The target is the DUF6916 domain-containing protein from Paenibacillus cellulosilyticus.

Target sequence: MPTLAMYKQAVNTAFEVVGLERKVELTLAVVEKVKEDPGFERFTLLFDGPSDVFLPQQTLPLYHADLGELDIFVSPIGPTANGYRYEAIFHMAI

Starting binder sequence: DMMKIMIILVALLYKVKKGGPPDDLEALIEEIREEIEAEGEDTPEVRAAIEGVFEAAENFRRTGKKKDLFQAGLRLLDKLGLPTSPIDPLLR

In silico complex, binder last:
Amino acid sequence: MPTLAMYKQAVNTAFEVVGLERKVELTLAVVEKVKEDPGFERFTLLFDGPSDVFLPQQTLPLYHADLGELDIFVSPIGPTANGYRYEAIFHMAI
Amino acid sequence: DMMKIMIILVALLYKVKKGGPPDDLEALIEEIREEIEAEGEDTPEVRAAIEGVFEAAENFRRTGKKKDLFQAGLRLLDKLGLPTSPIDPLLR
């Protein structure tokens, strides 16, 4: 599992949605540490996707050149000027 | 009260872990929604998170897919500012 620091290094880089006929990429736009519970780290990822594809809430298989294969649960949180924004929330033991 | 919301949601998710869709699944989610409204916590983000739980519950009934329901529950707890650690075993 990538760490918060590894995701921070991946800001503004592309994550490919695996398994679609058409190439769909999500760009990691924001990594934000939210709040630490005792023994856990919580952070949020915001992804920006294209305007011609809408992804409903689901766990997406993603590929990233530096992070490899990932399964990330995303929820759409609204349209942006260039497409749609998706949120992933992580709760990791530390 | 916020503790009641957490108790009902966590219990609902562990009930889902143990078996197939409980008959009262949607009723429990609706009780959570009502309690959130009573607490004045029904912000647009929280309302969207609750709708995500309903959507994931519908998908669970249709397909048996549990993991997205657990993840939708995590998101709701996060948007409410409630502890998420009680459901960590469900996310593994």
């Amino acid at each position: 599992m990538p760490t918060l620091a590894m995701y921070k290094q991946a800001v503004n880089t592309a994550f490919e949605v695996v398994g679609l006929e058409r190439k769909v990429e999500l760009t990691l736009a924001v990594v934000e540490k939210v709040k630490e519970d005792p023994g856990f780290e919580r952070f949020t990822l915001l992804f920006d996707g294209p305007s011609d594809v809408f992804l409903p809430q689901q766990t997406l298989p993603l590929y990233h050149a530096d992070l490899g294969e990932l399964d990330i649960f995303v929820s759409p949180i609204g349209p942006t000027a260039n497409g749609y924004r998706y949120e992933a929330i992580f709760h990791m033991a530390i | 009260d916020m503790m009641k919301i957490m108790i009902i949601l966590v219990a609902l998710l562990y009930k889902v872990k143990k078996g197939g869709p409980p008959d009262d699944l949607e009723a429990l989610i609706e009780e959570i929604r009502e309690e959130i409204e009573a607490e004045g916590e029904d912000t647009p983000e929280v309302r969207a998170a609750i709708e995500g739980v309903f959507e994931a519950a519908e998908n669970f009934r249709r397909t048996g897919k549990k993991k997205d329901l657990f993840q939708a529950g995590l998101r709701l707890l996060d948007k409410l500012g409630l502890p998420t650690s009680p459901i960590d075993p469900l996310l593994r």

All structures and binding outcomes here are computed predictions, not measurements.

Problem: Does the binder variant with Gln71Lys and Lys79Asn hold the target more tightly than its parent, the starting design?

Solution: Seemingly not; its predicted grip loosens greatly, and no reliable bound structure emerges. In the parent's helix 4, Gln71 lies against target Phe73 and Lys79 forms a salt bridge with target Glu87. Neutral asparagine cannot replace that charge pair, though either substitution could be responsible. The parent stays.

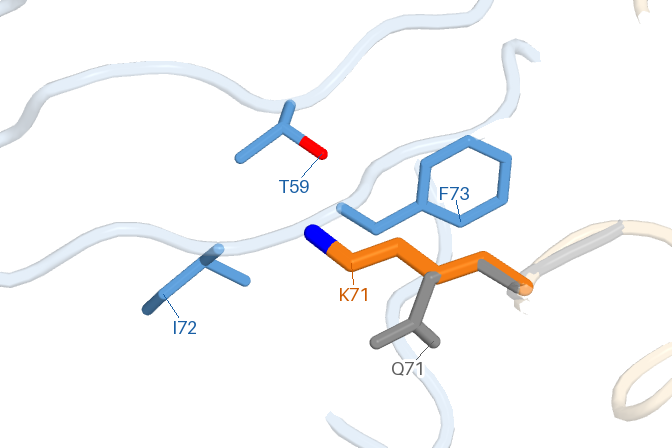
Gln71Lys overlaid on the parent's pose near target Thr59, Ile72 and Phe73, with the old side chain gray, the new one orange and target residues blue. Dashes in these pictures mark polar contacts in a single prediction; the description keeps to bonds found in a majority of the models.

Problem: What happens to binding in the variant with Ala56Tyr and Gln71Leu?

Solution: It likely goes down sharply, leaving the binder's placement uncertain. Ala56, in helix 3, only grazes target Gln57 in the parent. Tyrosine may be too bulky there, or leucine may be a poor stand-in for polar Gln71 beside target Phe73. Neither is kept.

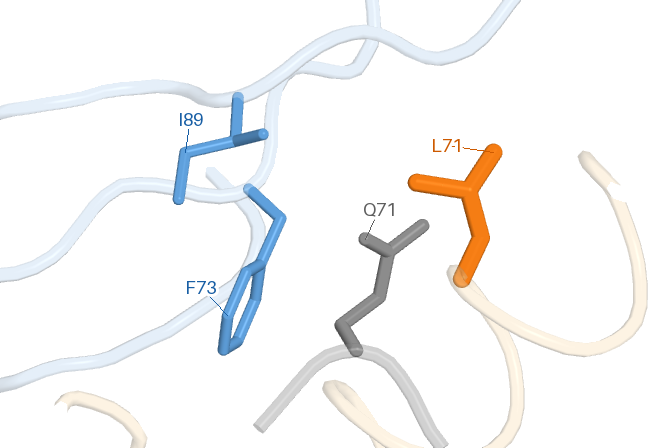
Gln71Leu beside target Phe73 and Ile89.

Problem: Is the Asp88Glu variant a better binder than the parent?

Solution: Yes, it is predicted to be the better binder, and it becomes the parent. Both residues rest on target Phe40 from helix 5, but glutamate's extra methylene may fit the ring more comfortably while preserving the charge. Elsewhere, binder Arg75 gains a hydrogen bond to target Ser75.

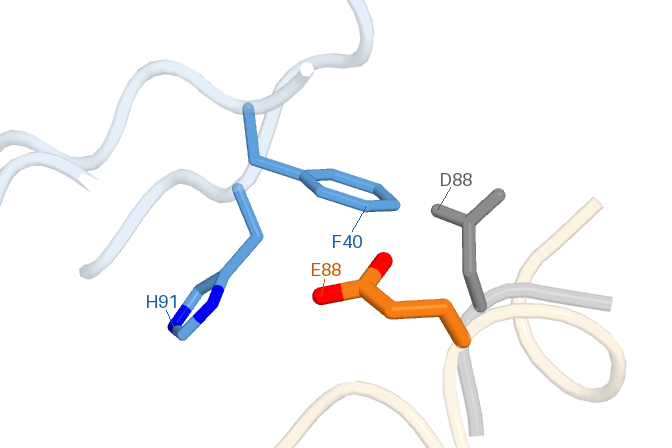
Asp88Glu beside target Phe40 and His91.

Problem: Is binding lost with Ile8Leu and Leu77Trp?

Solution: No, binding is predicted to improve, and both substitutions join Glu88 in the new parent. Position 8, in helix 1, has no lasting target contact before or after. Leu77, in helix 4, has none either, while tryptophan just brushes target Arg42 and His91.

More changes nearby: the backbone of binder Leu82 now hydrogen-bonds to target Arg42, binder Thr84 meets target Phe40, and binder Leu91 meets target His91. The large ring may help seat this end of the binder, but the two substitutions are never tested apart.

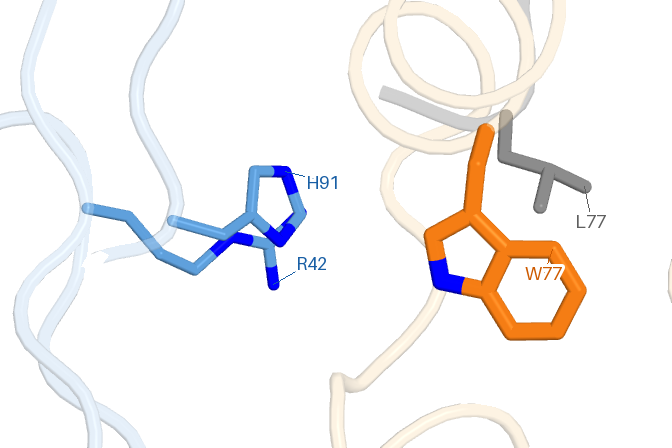
Leu77Trp near target Arg42 and His91.

Problem: The claim is that the variant with Asp68Trp and Ile87Thr outbinds the parent. Agree or disagree?

Solution: Disagree; it is predicted to bind far worse, with no dependable pose, and is dropped. In helix 4, Asp68 hydrogen-bonds to both the backbone and side chain of target Thr59 and lies against target Gln58 and Phe73. Tryptophan cannot accept those bonds. That is a plausible cause, although replacing Ile87, which skims target His91 from helix 5, may contribute.

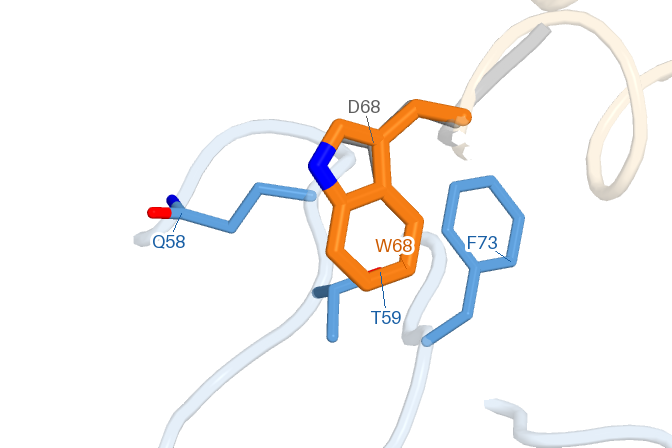
Asp68Trp overlaid on the parent's pose near target Gln58, Thr59 and Phe73.

Problem: Is the variant with Arg75Leu and Leu91Ile affinity-enhancing, affinity-reducing or neutral?

Solution: Affinity-reducing, by prediction, so the parent stands. In helix 4, leucine keeps Arg75's contact with target Ile89 but gives up target Ser75 and the salt bridge to target Glu87. In helix 5, isoleucine keeps Leu91's contact with target His91 but loses target Phe40. Either loss could matter.

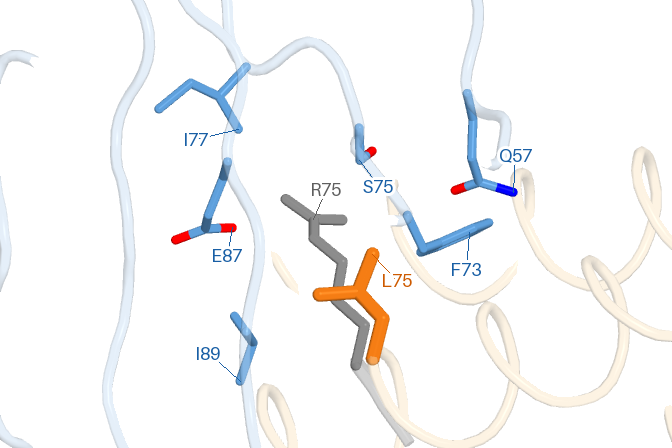
Arg75Leu among target Ser75, Glu87 and Ile89.

Problem: Does the Asp68Arg variant hold on to the target more tightly?

Solution: Seemingly not; its modelled grip is much looser, and Asp68 stays. Arginine still lies against target Gln58 and Phe73, but the hydrogen bonds to target Thr59 vanish. Packing alone appears insufficient here: the site seems to favor a short hydrogen-bond acceptor over a long, positive donor.

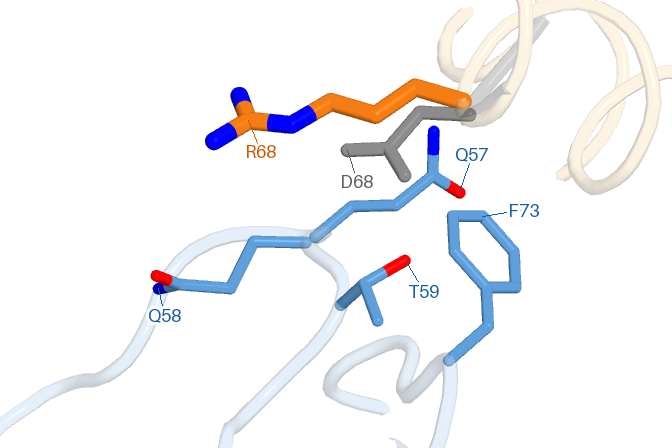
Asp68Arg beside target Gln58, Thr59 and Phe73.

Problem: What happens to binding in the variant with Ala56Ser and Asp68Ser?

Solution: It likely falls steeply, and both are discarded. Ser56 turns a glancing contact with target Gln57 into a hydrogen bond. Ser68 still bonds to target Thr59 and touches target Phe73, but loses the bond to that threonine's backbone and the contact with target Gln58. One hydroxyl probably cannot do the work of a carboxylate, though Ser56's share is unknown.

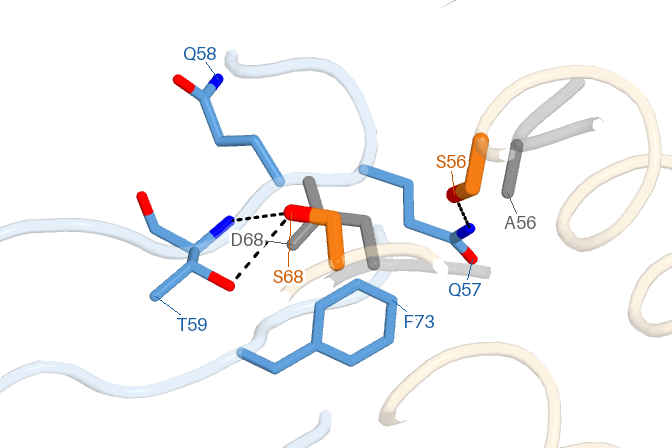
Asp68Ser and Ala56Ser near target Gln57, Gln58, Thr59 and Phe73.

Problem: Would the Leu74Ser variant make a better binder than the parent?

Solution: No, it is a poorer binder in the model, so Leu74 remains. Both residues make only marginal contact with target His91 from helix 4, and binder Asp78 even gains a hydrogen bond to that histidine. The contacts do not explain the decline; serine may simply support the helix less well.

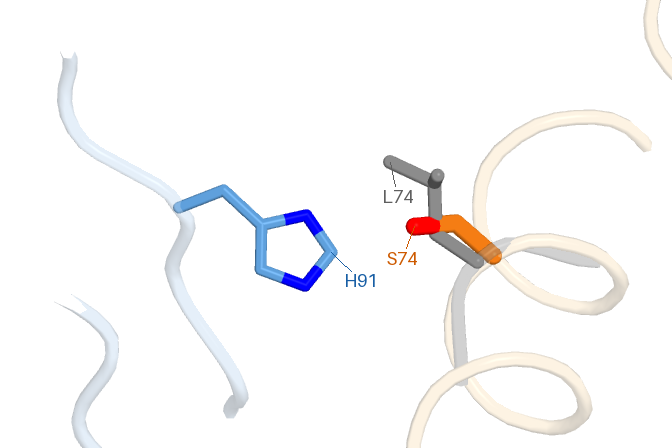
Leu74Ser near target His91.

Problem: Is binding lost with Ala56Trp and Ala72Val?

Solution: Yes, predicted binding declines, and the parent is retained. Faint contacts become firm ones: Trp56 with target Gln57, and Val72, in helix 4, with target Gln57 and Phe73. The backbone of binder Gly81 also gains a hydrogen bond to target Lys35. However, the backbone bond from binder Gly52 to target Gln57 disappears, suggesting that the added bulk shifts helix 3.

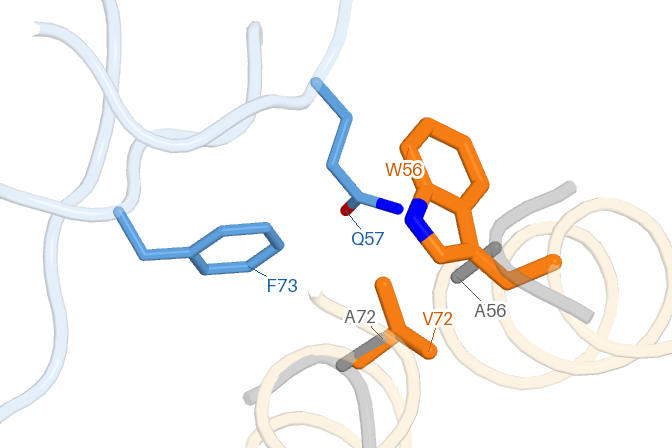
Ala72Val and Ala56Trp beside target Gln57 and Phe73.

Problem: The variant with Lys67Asn and Gln71Trp is said to beat the parent. Agree or disagree?

Solution: Disagree; it is expected to bind far worse, has no trustworthy pose and is set aside. In the parent's helix 4, Lys67 rests on target Thr59 and Gln71 on target Phe73. Asparagine may be too short, or tryptophan too large. All three Gln71 replacements fare badly, but each comes with a second substitution.

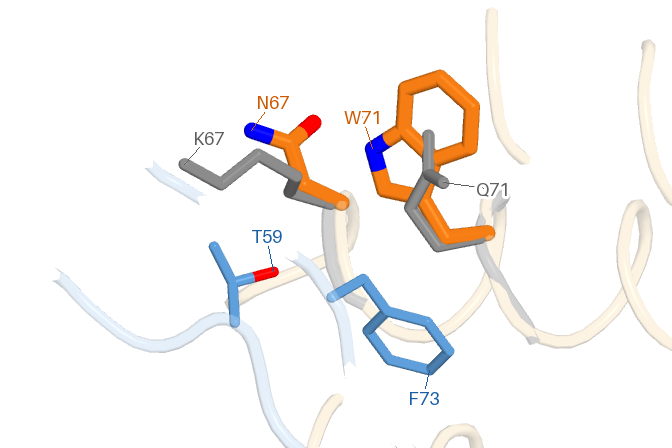
Gln71Trp and Lys67Asn overlaid on the parent's pose near target Thr59 and Phe73.

Problem: How would you classify the Arg75Lys variant: affinity-enhancing, affinity-reducing or neutral?

Solution: It is computed to be affinity-reducing, so arginine stays. Lysine preserves the salt bridge to target Glu87 and the packing on target Ser75 and Ile89, and it hydrogen-bonds to that serine. These contacts give no reason for the drop. Perhaps arginine's broad, flat guanidinium group fits this surface better.

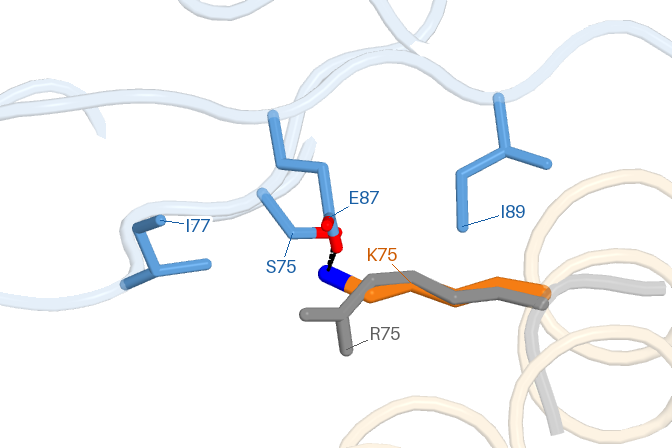
Arg75Lys among target Ser75, Ile77, Glu87 and Ile89.

Problem: Does the Arg75His variant grip the target more tightly?

Solution: Seemingly not; its predicted hold weakens greatly, and the parent is unchanged. Shorter and mostly uncharged, histidine still touches target Ile89, but it loses target Ser75 and offers target Glu87 a hydrogen bond in place of a salt bridge. Reach and charge probably both count, though this does not explain why the variant carrying Leu75 suffers less.

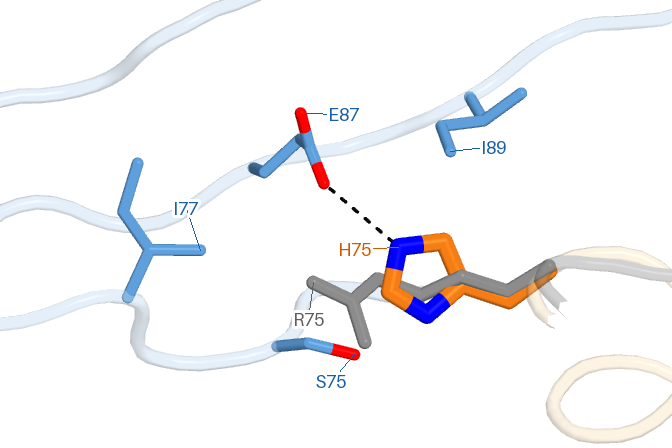
Arg75His among target Ser75, Ile77, Glu87 and Ile89.

Problem: What happens to binding in the variant with Gly52Arg and Asp78Val?

Solution: It likely goes far down, with no convincing complex, and neither is adopted. In the parent, Gly52 in helix 3 bonds through its backbone to target Gln57, an approach that a large side chain could obstruct. Asp78, in helix 4, lies against target Ile89 and forms a salt bridge with target Arg42, which valine cannot do. The two effects cannot be separated.

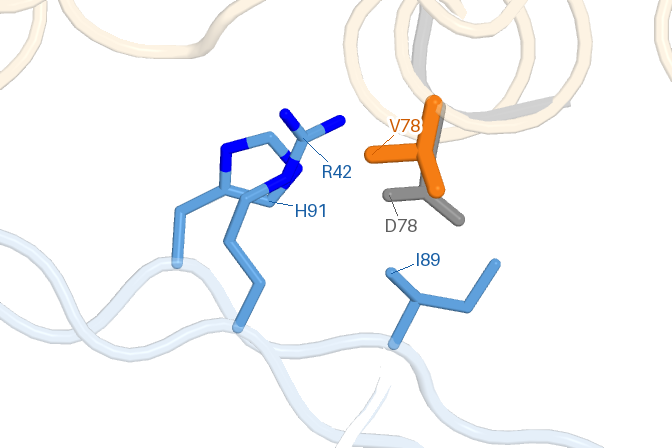
Asp78Val overlaid on the parent's pose near target Arg42, Ile89 and His91.

Problem: Is the Leu91Lys variant a better binder than the parent?

Solution: No, it is predicted to be much poorer, and its position on the target is unresolved. Binder Leu91 nestles against the rings of target Phe40 and His91, and a charged side chain probably suits that patch badly. Leucine is kept.

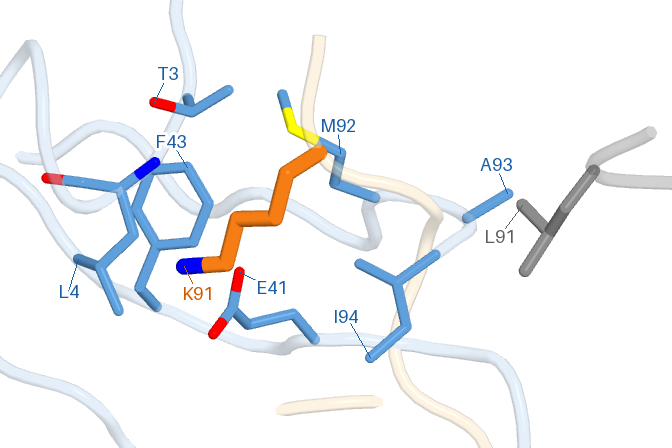
Leu91Lys overlaid on the parent's pose, with target residues including Glu41, Phe43, Met92 and Ala93.

Problem: Is binding lost with Gly52Thr and Leu91Ser?

Solution: Yes, modelled binding declines severely, no credible pose is found, and the parent stays. Threonine could crowd Gly52's backbone bond to target Gln57, while small, polar serine is unlikely to cover target Phe40 and His91 as leucine does. Either could be the cause.

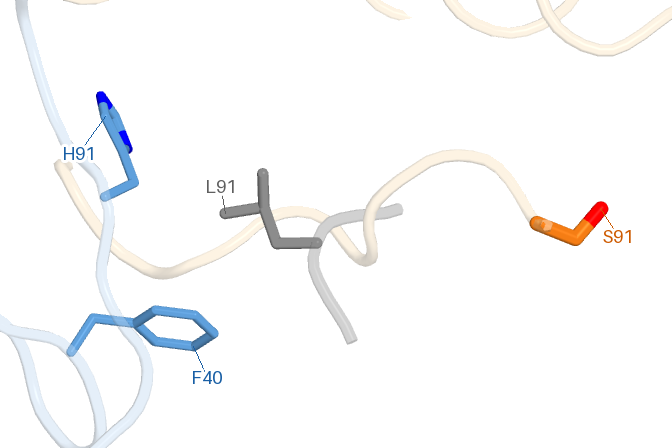
Leu91Ser overlaid on the parent's pose near target Phe40 and His91.

Problem: Suppose the Thr84Pro variant is claimed to bind better than the parent. Agree or disagree?

Solution: Disagree; it is predicted to bind worse, so Thr84 remains. This loop residue touches target Asp37 and Phe40 and hydrogen-bonds to the aspartate through both backbone and side chain. Proline keeps only the Phe40 contact. It has neither a backbone NH nor a hydroxyl to donate, which probably explains the loss.

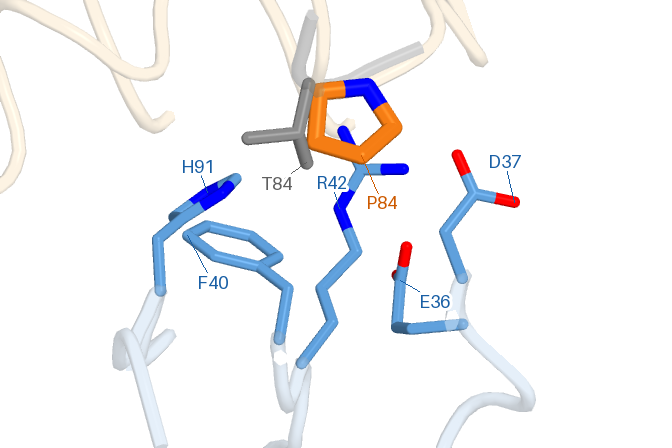
Thr84Pro near target Asp37, Phe40 and Arg42.

The best design overall carries Ile8Leu, Leu77Trp and Asp88Glu. It is predicted to bind far better than the starting design, with a confidently modelled interface.

Final binder sequence: DMMKIMILLVALLYKVKKGGPPDDLEALIEEIREEIEAEGEDTPEVRAAIEGVFEAAENFRRTGKKKDLFQAGLRLWDKLGLPTSPIEPLLR

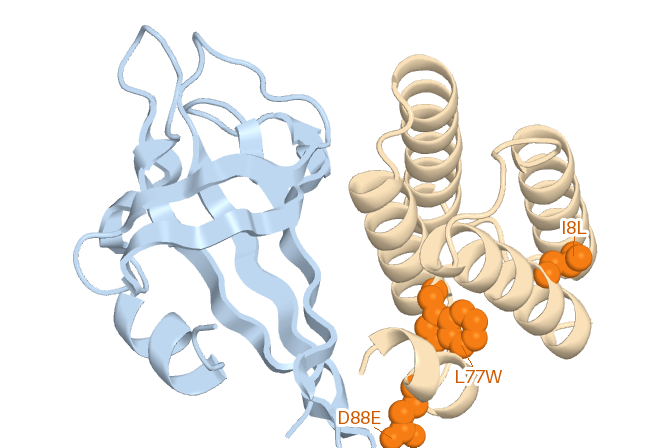
The final complex, with the target pale blue, the binder pale orange and side chains that differ from the start as orange spheres.

Against this target, the predictions favor a binder that meets its strands with well-matched polar groups. In helix 4, they favor aspartate at 68 to accept hydrogen bonds from target Thr59, and arginine at 75 to span target Ser75, Glu87 and Ile89. Further along, they favor a hydrogen-bond donor such as threonine at 84 for target Asp37, glutamate at 88 against target Phe40, and hydrophobic leucine at 91 over target Phe40 and His91. Binder Leu74 is also worth keeping despite its light contact.

The evidence is less direct for residues changed only in pairs. These include binder Trp77 and Leu8, binder Gly52 beside target Gln57, binder Lys67 and Gln71 on target Thr59 and Phe73, and the salt bridges from binder Asp78 and Lys79 to target Arg42 and Glu87.

The predictions argue against positive charge at binder positions 68 and 91, shorter stand-ins for Arg75 and proline at 84, and more tentatively against bulk near target Gln57. Extra contacts alone do not guarantee better predicted binding, particularly when an existing hydrogen bond is lost.